# Fitting a minibinder to an anticodon-binding domain

The binder covers a mostly helical surface, where hydrophobic and charged side chains mix, on a bacterial protein containing a class I aminoacyl-tRNA synthetase anticodon-binding domain. Nothing here is measured: structures and binding outcomes alike are computational predictions.

Target: MIVKTLQERAKTIREMAEGAAFYFRETIEYDPKAAEKFLTADSAPLFDSLAERLTALEGFTEAEIEKVFNSIMEETGLKLGKIAQPVRVALTGTTISPGIFETMEALGKEATLGRLKAASKHAMGPAGA

Starting binder: SREEEAERLEKAAERLIRSKGDDPELRKMFESMATLARMYMEYRAAGGKPVPQAAEKMFRELRLGVKESEAL

Co-folded model of the target and the binder:
């Protein structure tokens, strides 16, 4: 019989295995449909603004990252889904992934910033412009 | 080395499949552990450079998964 703590670990390990490619690689491959939909010129300012704010964080935790998203929501009037979907594609290559704040904390600041910058470039490049 | 540790963790997960894999939920976890360790080794063998914090999280979760499962 599985105890509650081990059930939580099993869920975490399963999720990591399902997303192992985006966890390990310094660059990721985008799902073409997700990139076409979400890595557009309209998304590039969002990626740039988010990258700037995340750079300023002293701690790179789920709680601190969530505060940054909340600030963007307040300033822009956008709902979380409008921000999170493009960012999820930027970080993982798909729209179906683990919790976005958990993902960002697990990747760490350097990898997260690198993926946001690459996504902004993609959105402004020939395919995204 | 991390490659040697990943190999030991993969083998531990495979042993757990044989010894405790009758429970479907445990079996799924053990199979995921083995898969994750194997993917790490394949990525490193191809010359890949893992994201450091993600690799650290993977090894922490696998170590704890093995330890907790062996205690059952």
């Amino acid at each position: 019989m599985i105890v509650k703590t081990l059930q939580e670990r099993a869920k975490t390990i399963r999720e990591m295995a399902e997303g192992a490619a985006f966890y390990f690689r310094e660059t990721i491959e985008y799902d073409p449909k997700a990139a076409e939909k979400f890595l557009t010129a309209d998304s590039a300012p969002l990626f740039d603004s988010l990258a700037e704010r995340l750079t300023a964080l002293e701690g790179f935790t789920e709680a601190e990252i969530e505060k940054v998203f909340n600030s963007i929501m307040e300033e822009t009037g956008l709902k979380l889904g409008k921000i999170a979907q493009p960012v999820r594609v930027a970080l993982t290559g798909t729209t179906i992934s683990p919790g976005i704040f958990e993902t960002m904390e697990a990747l760490g600041k350097e990898a997260t910033l690198g993926r946001l910058k690459a996504a902004s470039k993609h959105a402004m490049g020939p395919a995204g412009a | 080395s991390r490659e040697e540790e990943a190999e030991r963790l993969e083998k531990a997960a495979e042993r757990l499949i044989r010894s405790k894999g009758d429970d479907p939920e445990l079996r799924k976890m053990f199979e995921s552990m083995a898969t994750l360790a194997r993917m790490y080794m394949e990525y490193r063998a191809a010359g890949g450079k893992p994201v450091p914090q993600a690799a650290e999280k993977m090894f922490r979760e696998l170590r704890l998964g093995v330890k907790e499962s062996e205690a059952l």

The 72-residue binder lays helix 2 along target Leu6, Ile13 and Ala17, a loop over target Phe24, and helix 3 between target Ala106 and Arg9. Every edit is to the binder. Each variant is built on and compared with the incumbent, the best design so far, which stays unless replaced.

## Helices 2 and 3

Problem: By your estimate, does Q53H/K57Y/E68Q strengthen, weaken or preserve binding?

Solution: It greatly strengthens predicted binding and becomes the incumbent. On helix 3, His53 trades a hydrogen bond to target Gly108's backbone for packing against Leu107 and Gly108. Tyr57 keeps the lysine's contacts with target Met16 and Ala106, adds Glu105 and hydrogen-bonds to Lys4. Gln68 replaces a salt bridge to target Arg9 with hydrogen bonds to Arg9 and the Lys4 backbone. The broader packing plausibly helps.

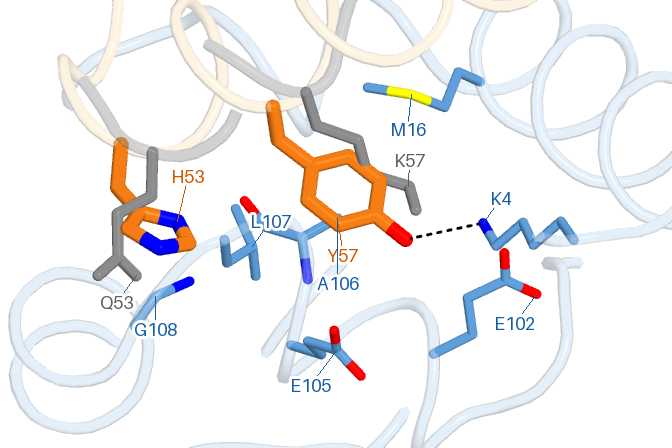
K57Y and Q53H near target Met16 and Glu105 to Gly108, with old side chains gray, new ones orange and target residues blue. Each close-up shows one of several predicted models, with close polar atoms joined by dashes; some don't hold up in repeat predictions, and the text doesn't count them.

Problem: Tag M33Y/L36R/M58E as better, worse or tied.

Solution: Far worse, as predicted, with no reliable binding pose. The original side chains cover target Ile13, Met16, Ala17 and Phe24. Burying charges on this greasy patch is probably costly.

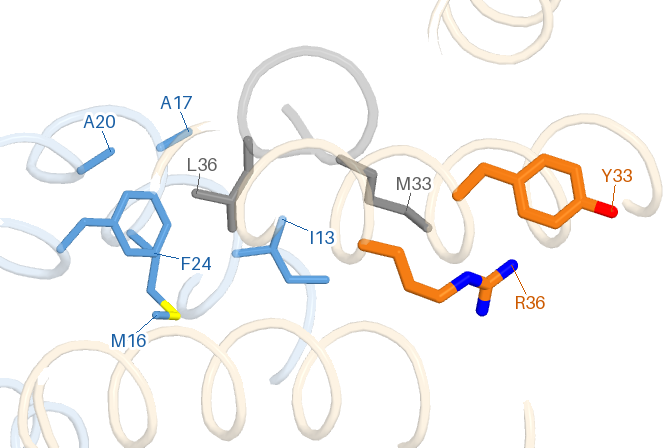
L36R and M33Y laid onto the earlier design's pose, beside target Ile13, Met16 and Phe24.

Problem: Could T35Y/G65D boost affinity?

Solution: No, predicted affinity falls sharply. Both positions previously only graze the target. Tyr35 now rests on target Ala17 and Asp65 forms a salt bridge with Arg9, but binder Tyr57 and Glu61 lose their bonds to target Lys4. New contacts may come at the expense of existing ones.

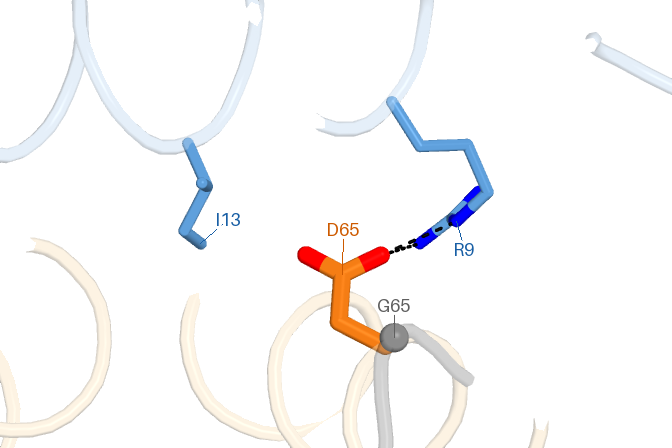
G65D beside target Arg9 and Ile13.

Problem: Would Y40L/Q68W strengthen, weaken or preserve binding?

Solution: It greatly weakens predicted binding, and the placement becomes uncertain. The edits remove a ring that meets target Phe24 and an amide that bonds to Lys4 and Arg9. Either loss could matter.

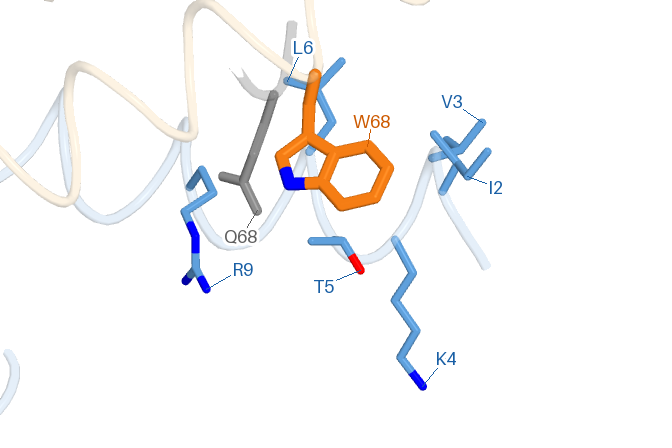
Q68W near target Lys4, Leu6 and Arg9.

## The loop and its flanking helices

Problem: Is K49M/A54P/Q68K better, worse or tied?

Solution: Far worse in the prediction, with no dependable pose. Binder Lys49 only brushes the target, whereas Ala54 sits against target Tyr23. Proline may distort helix 3, and lysine in place of Gln68 may repel target Arg9.

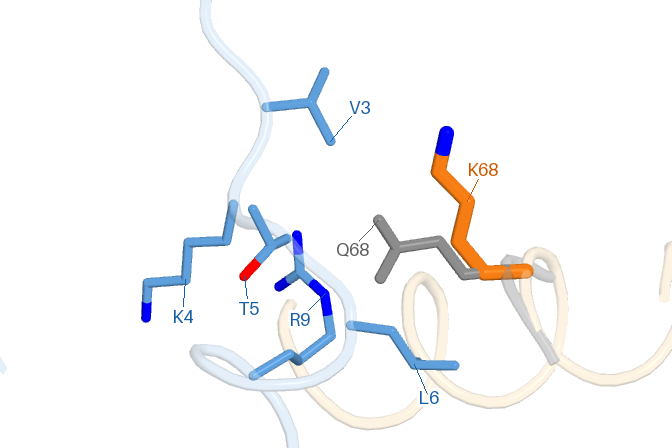
Q68K laid onto the earlier design's pose, near target Lys4 and Arg9.

Problem: Might M29Y/A54Y/S69F raise affinity?

Solution: No, computed affinity drops steeply. Tyr29 exchanges target Arg9 for Ile13, Tyr54 spreads beyond Tyr23 to Met16, Phe24 and Ala106, and Phe69 settles on Leu6. However, binder Met33 loses target Ile13, and binder Leu36 loses Phe24. The added bulk may disturb a close fit.

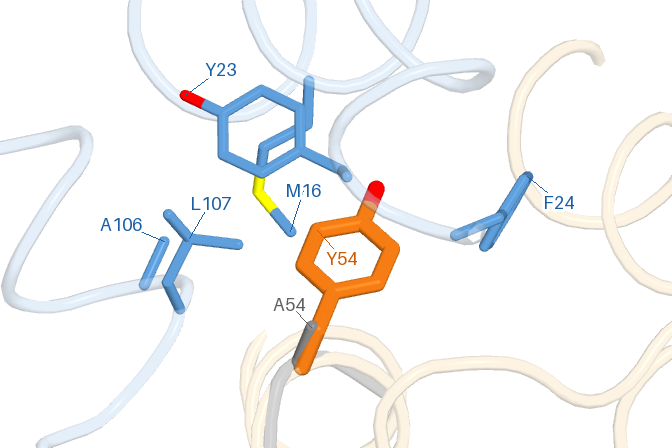
A54Y among target Met16, Tyr23, Phe24 and Ala106.

Problem: What is your estimate for P50N/E61N: stronger, weaker or unchanged?

Solution: Weaker, by this estimate. The loop loses Pro50's contact with target Phe24. Asn61 makes only a hydrogen bond to target Arg9, where glutamate forms salt bridges with Lys4 and Arg9. A shorter, neutral side chain seems less suited to these positive partners.

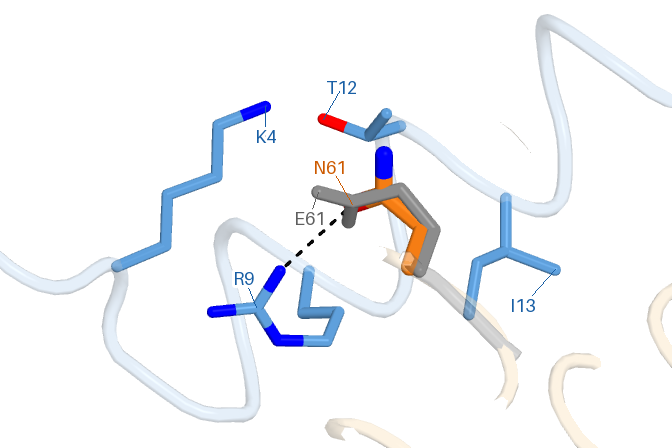
E61N near target Lys4, Arg9 and Thr12.

Problem: Label L26E/V51I/H53F better, worse or tied.

Solution: Worse, by prediction. Glu26 gives up a faint contact with target Leu6. Ile51 adds packing on target Phe24 and Arg25, and Phe53 adds Ala106, but binder Pro50 loses target Phe24 and binder Tyr57 loses Glu105. The larger residues may displace their neighbours.

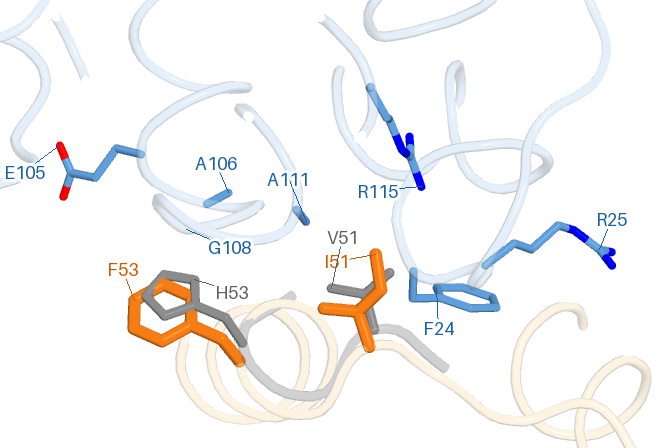
V51I and H53F near target Phe24, Arg25, Ala106 and Gly108.

## Helix 2 and the contacts around it

Problem: Could M29V/M39I improve affinity?

Solution: Yes, predicted affinity rises, and both edits join the incumbent. Val29 keeps target Leu6 and Ala10 while releasing Arg9. Ile39 shifts from target Ala20 to Ala17 and Phe24. Binder Leu36 gains target Ile13, and binder Tyr43 hydrogen-bonds to the backbone of target Ala21. Compact branched side chains may seat helix 2 better, despite hydrogen bonds lost elsewhere.

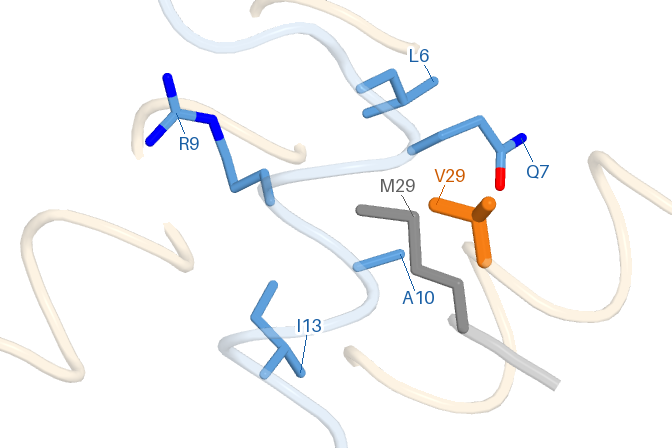
M29V beside target Leu6, Arg9 and Ala10.

Problem: Does Y40A/Y43D/Q68R strengthen, weaken or preserve binding?

Solution: It greatly weakens modelled binding, and no trustworthy pose emerges. Two rings that cover target Phe24 disappear, and a positive charge replaces the amide facing target Arg9. Lost packing and repulsion are both plausible causes.

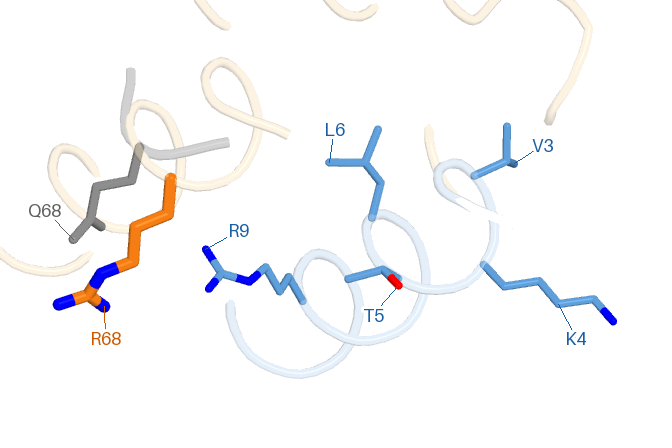
Q68R near target Lys4, Leu6 and Arg9.

Problem: Tag Y40H/E61Q/L72I as better, worse or tied.

Solution: Worse, as computed. His40 fails to hold target Phe24, which binder Ile39 also loses. Gln61 hydrogen-bonds to target Arg9 but forfeits both salt bridges, and Ile72 remains peripheral. Losing the ring contact or the charge may explain the decline.

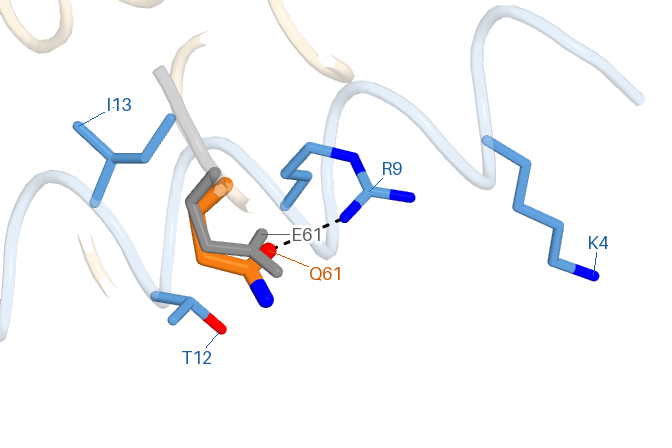
E61Q near target Lys4, Arg9, Thr12 and Ile13.

Problem: Could V29L/L36M/I39V boost affinity?

Solution: No, expected affinity falls sharply. Leu29 and Met36 keep their predecessors' partners, but Val39 loses target Ala17 and only skims Phe24. Binder Tyr43 also leaves target Ala20 and Ala21. Exact shape seems to matter, though these contacts hardly explain so large a drop.

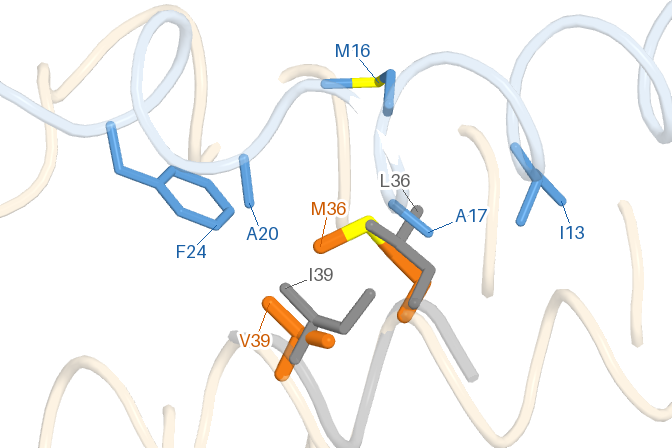
L36M and I39V along target Ile13, Met16, Ala17 and Phe24.

## The two ends of the interface

Problem: Would H53D/L64Q strengthen, weaken or preserve binding?

Solution: It weakens predicted binding. Asp53 keeps target Gly108 but loses Leu107 and the histidine's current hydrogen bond to the Glu105 backbone. Gln64 still lies against target Arg9. A short acid may fit poorly near target Glu105.

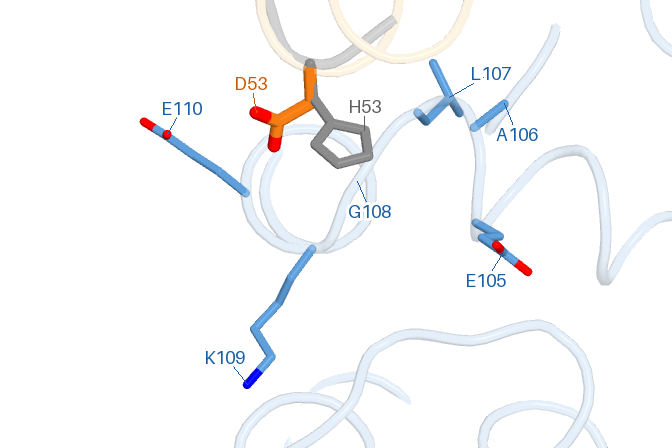
H53D beside target Glu105, Leu107 and Gly108.

Problem: Is L26Y/V51L/Q68A better, worse or tied?

Solution: Far worse, by prediction. Tyr26 finds no steady partner, and Ala68 loses the hydrogen bonds to target Lys4 and Arg9. Leu51 moves from target Leu107 and Ala111 to Phe24, Arg25 and Glu26. Binder Leu36, Ile39 and Tyr40 all lose target Phe24, suggesting a shifted fit.

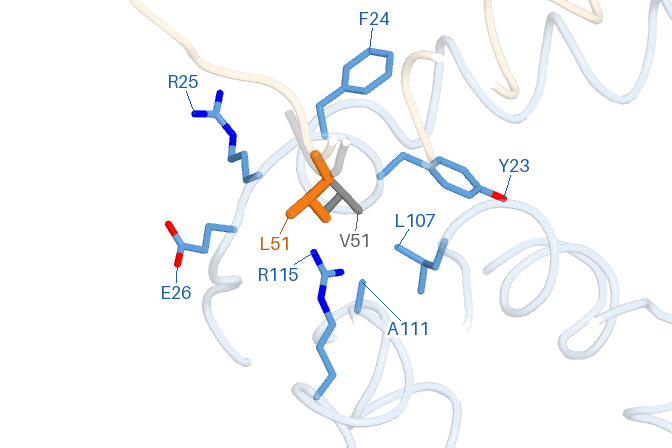
V51L among target Phe24, Arg25, Leu107 and Ala111.

Problem: Might S32M/L64E/Q68E raise affinity?

Solution: No, modelled affinity drops steeply. Met32 adds target Ile13 to its contact with Arg14. Glu64 stays against target Arg9, while Glu68 trades the amide's hydrogen bonds for a salt bridge with that arginine. Binder Tyr43 loses target Ala20 and Ala21. The contacts offer no clear cause.

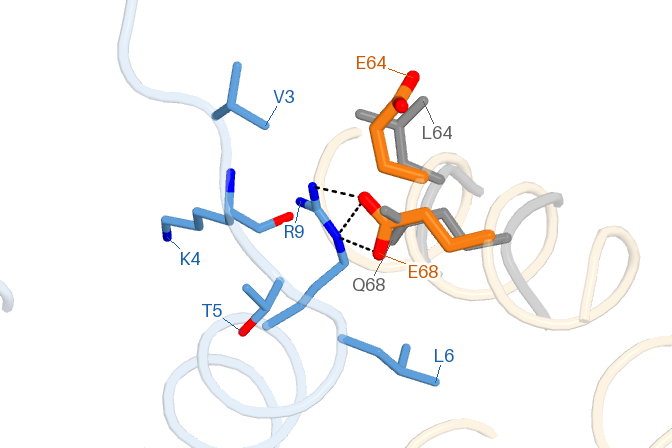
Q68E and L64E near target Lys4 and Arg9.

Problem: By your estimate, does Y43S/G48W/Q68E strengthen, weaken or preserve binding?

Solution: It strengthens predicted binding and becomes the incumbent. Ser43 retains only target Phe24, while Trp48, replacing a glycine that hardly reaches the target, covers Ala21, Phe24 and Arg25. The loop's new ring seems to take over the tyrosine's role. Glu68 again pairs with target Arg9, so Q68E need not be harmful in itself.

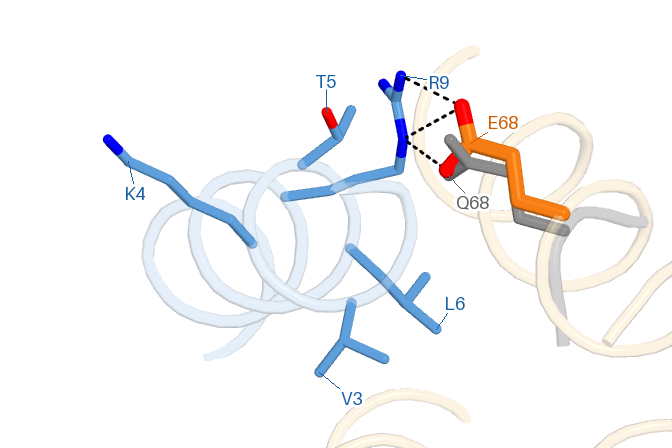
Q68E near target Lys4, Leu6 and Arg9.

Problem: Label H53W/E61M better, worse or tied.

Solution: Far worse, as computed. Trp53 holds none of histidine's contacts with target Glu105, Leu107 and Gly108, and binder Ala54 loses its backbone hydrogen bond to target Ala106. Met61 touches target Arg9 and Thr12 but cannot form a salt bridge. Helix 3 appears to lose two anchors.

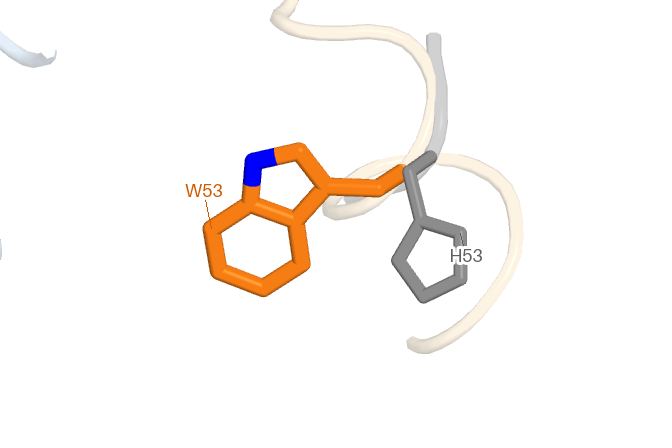
H53W, with the old binder laid onto the new pose and no target residue close enough to draw.

## What this target wants

The best design is the Y43S/G48W/Q68E variant: SREEEAERLEKAAERLIRSKGDDPELRKVFESMATLARIYMESRAAGWKPVPHAAEYMFRELRLGVKESEAL

It differs from the start by M29V/M39I/Y43S/G48W/Q53H/K57Y and is predicted to bind far better, with a confidently modelled interface.

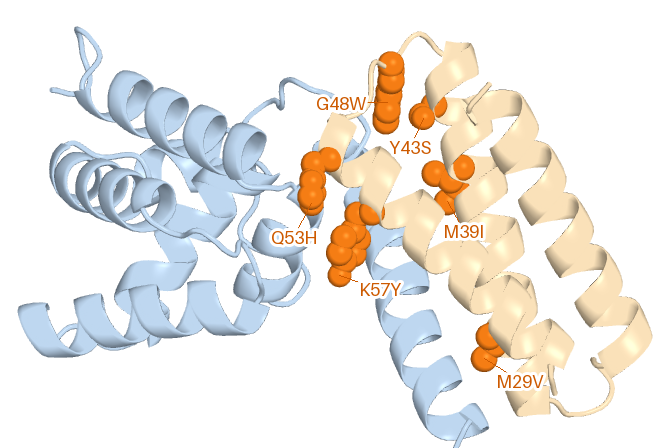
The final complex, with the target pale blue, the binder pale orange and side chains that differ from the start as orange spheres.

No edit is tested alone, so preferences at single positions are inferences. The predictions favor a closely fitted hydrophobic centre, with binder Val29, Met33, Leu36, Ile39 and Met58 covering the target from Leu6 through Ile13 and Met16 to Phe24. Around target Phe24, they favor binder Tyr40, Pro50 and a large ring, supplied by Trp48 alongside a small Ser43.

Near target Tyr23 and Glu105 to Ala111, they favor compact Val51 and Ala54 on the binder, with His53 for hydrogen bonding and Tyr57 for packing. Facing target Arg9, they favor binder Glu61 and either glutamate or glutamine at position 68.

They disfavor charges in the binder's hydrophobic centre, extra bulk at 51, 53 or 54, replacing Tyr40, neutralizing Glu61, and positive residues at 68. A new contact deserves caution when established ones disappear with it.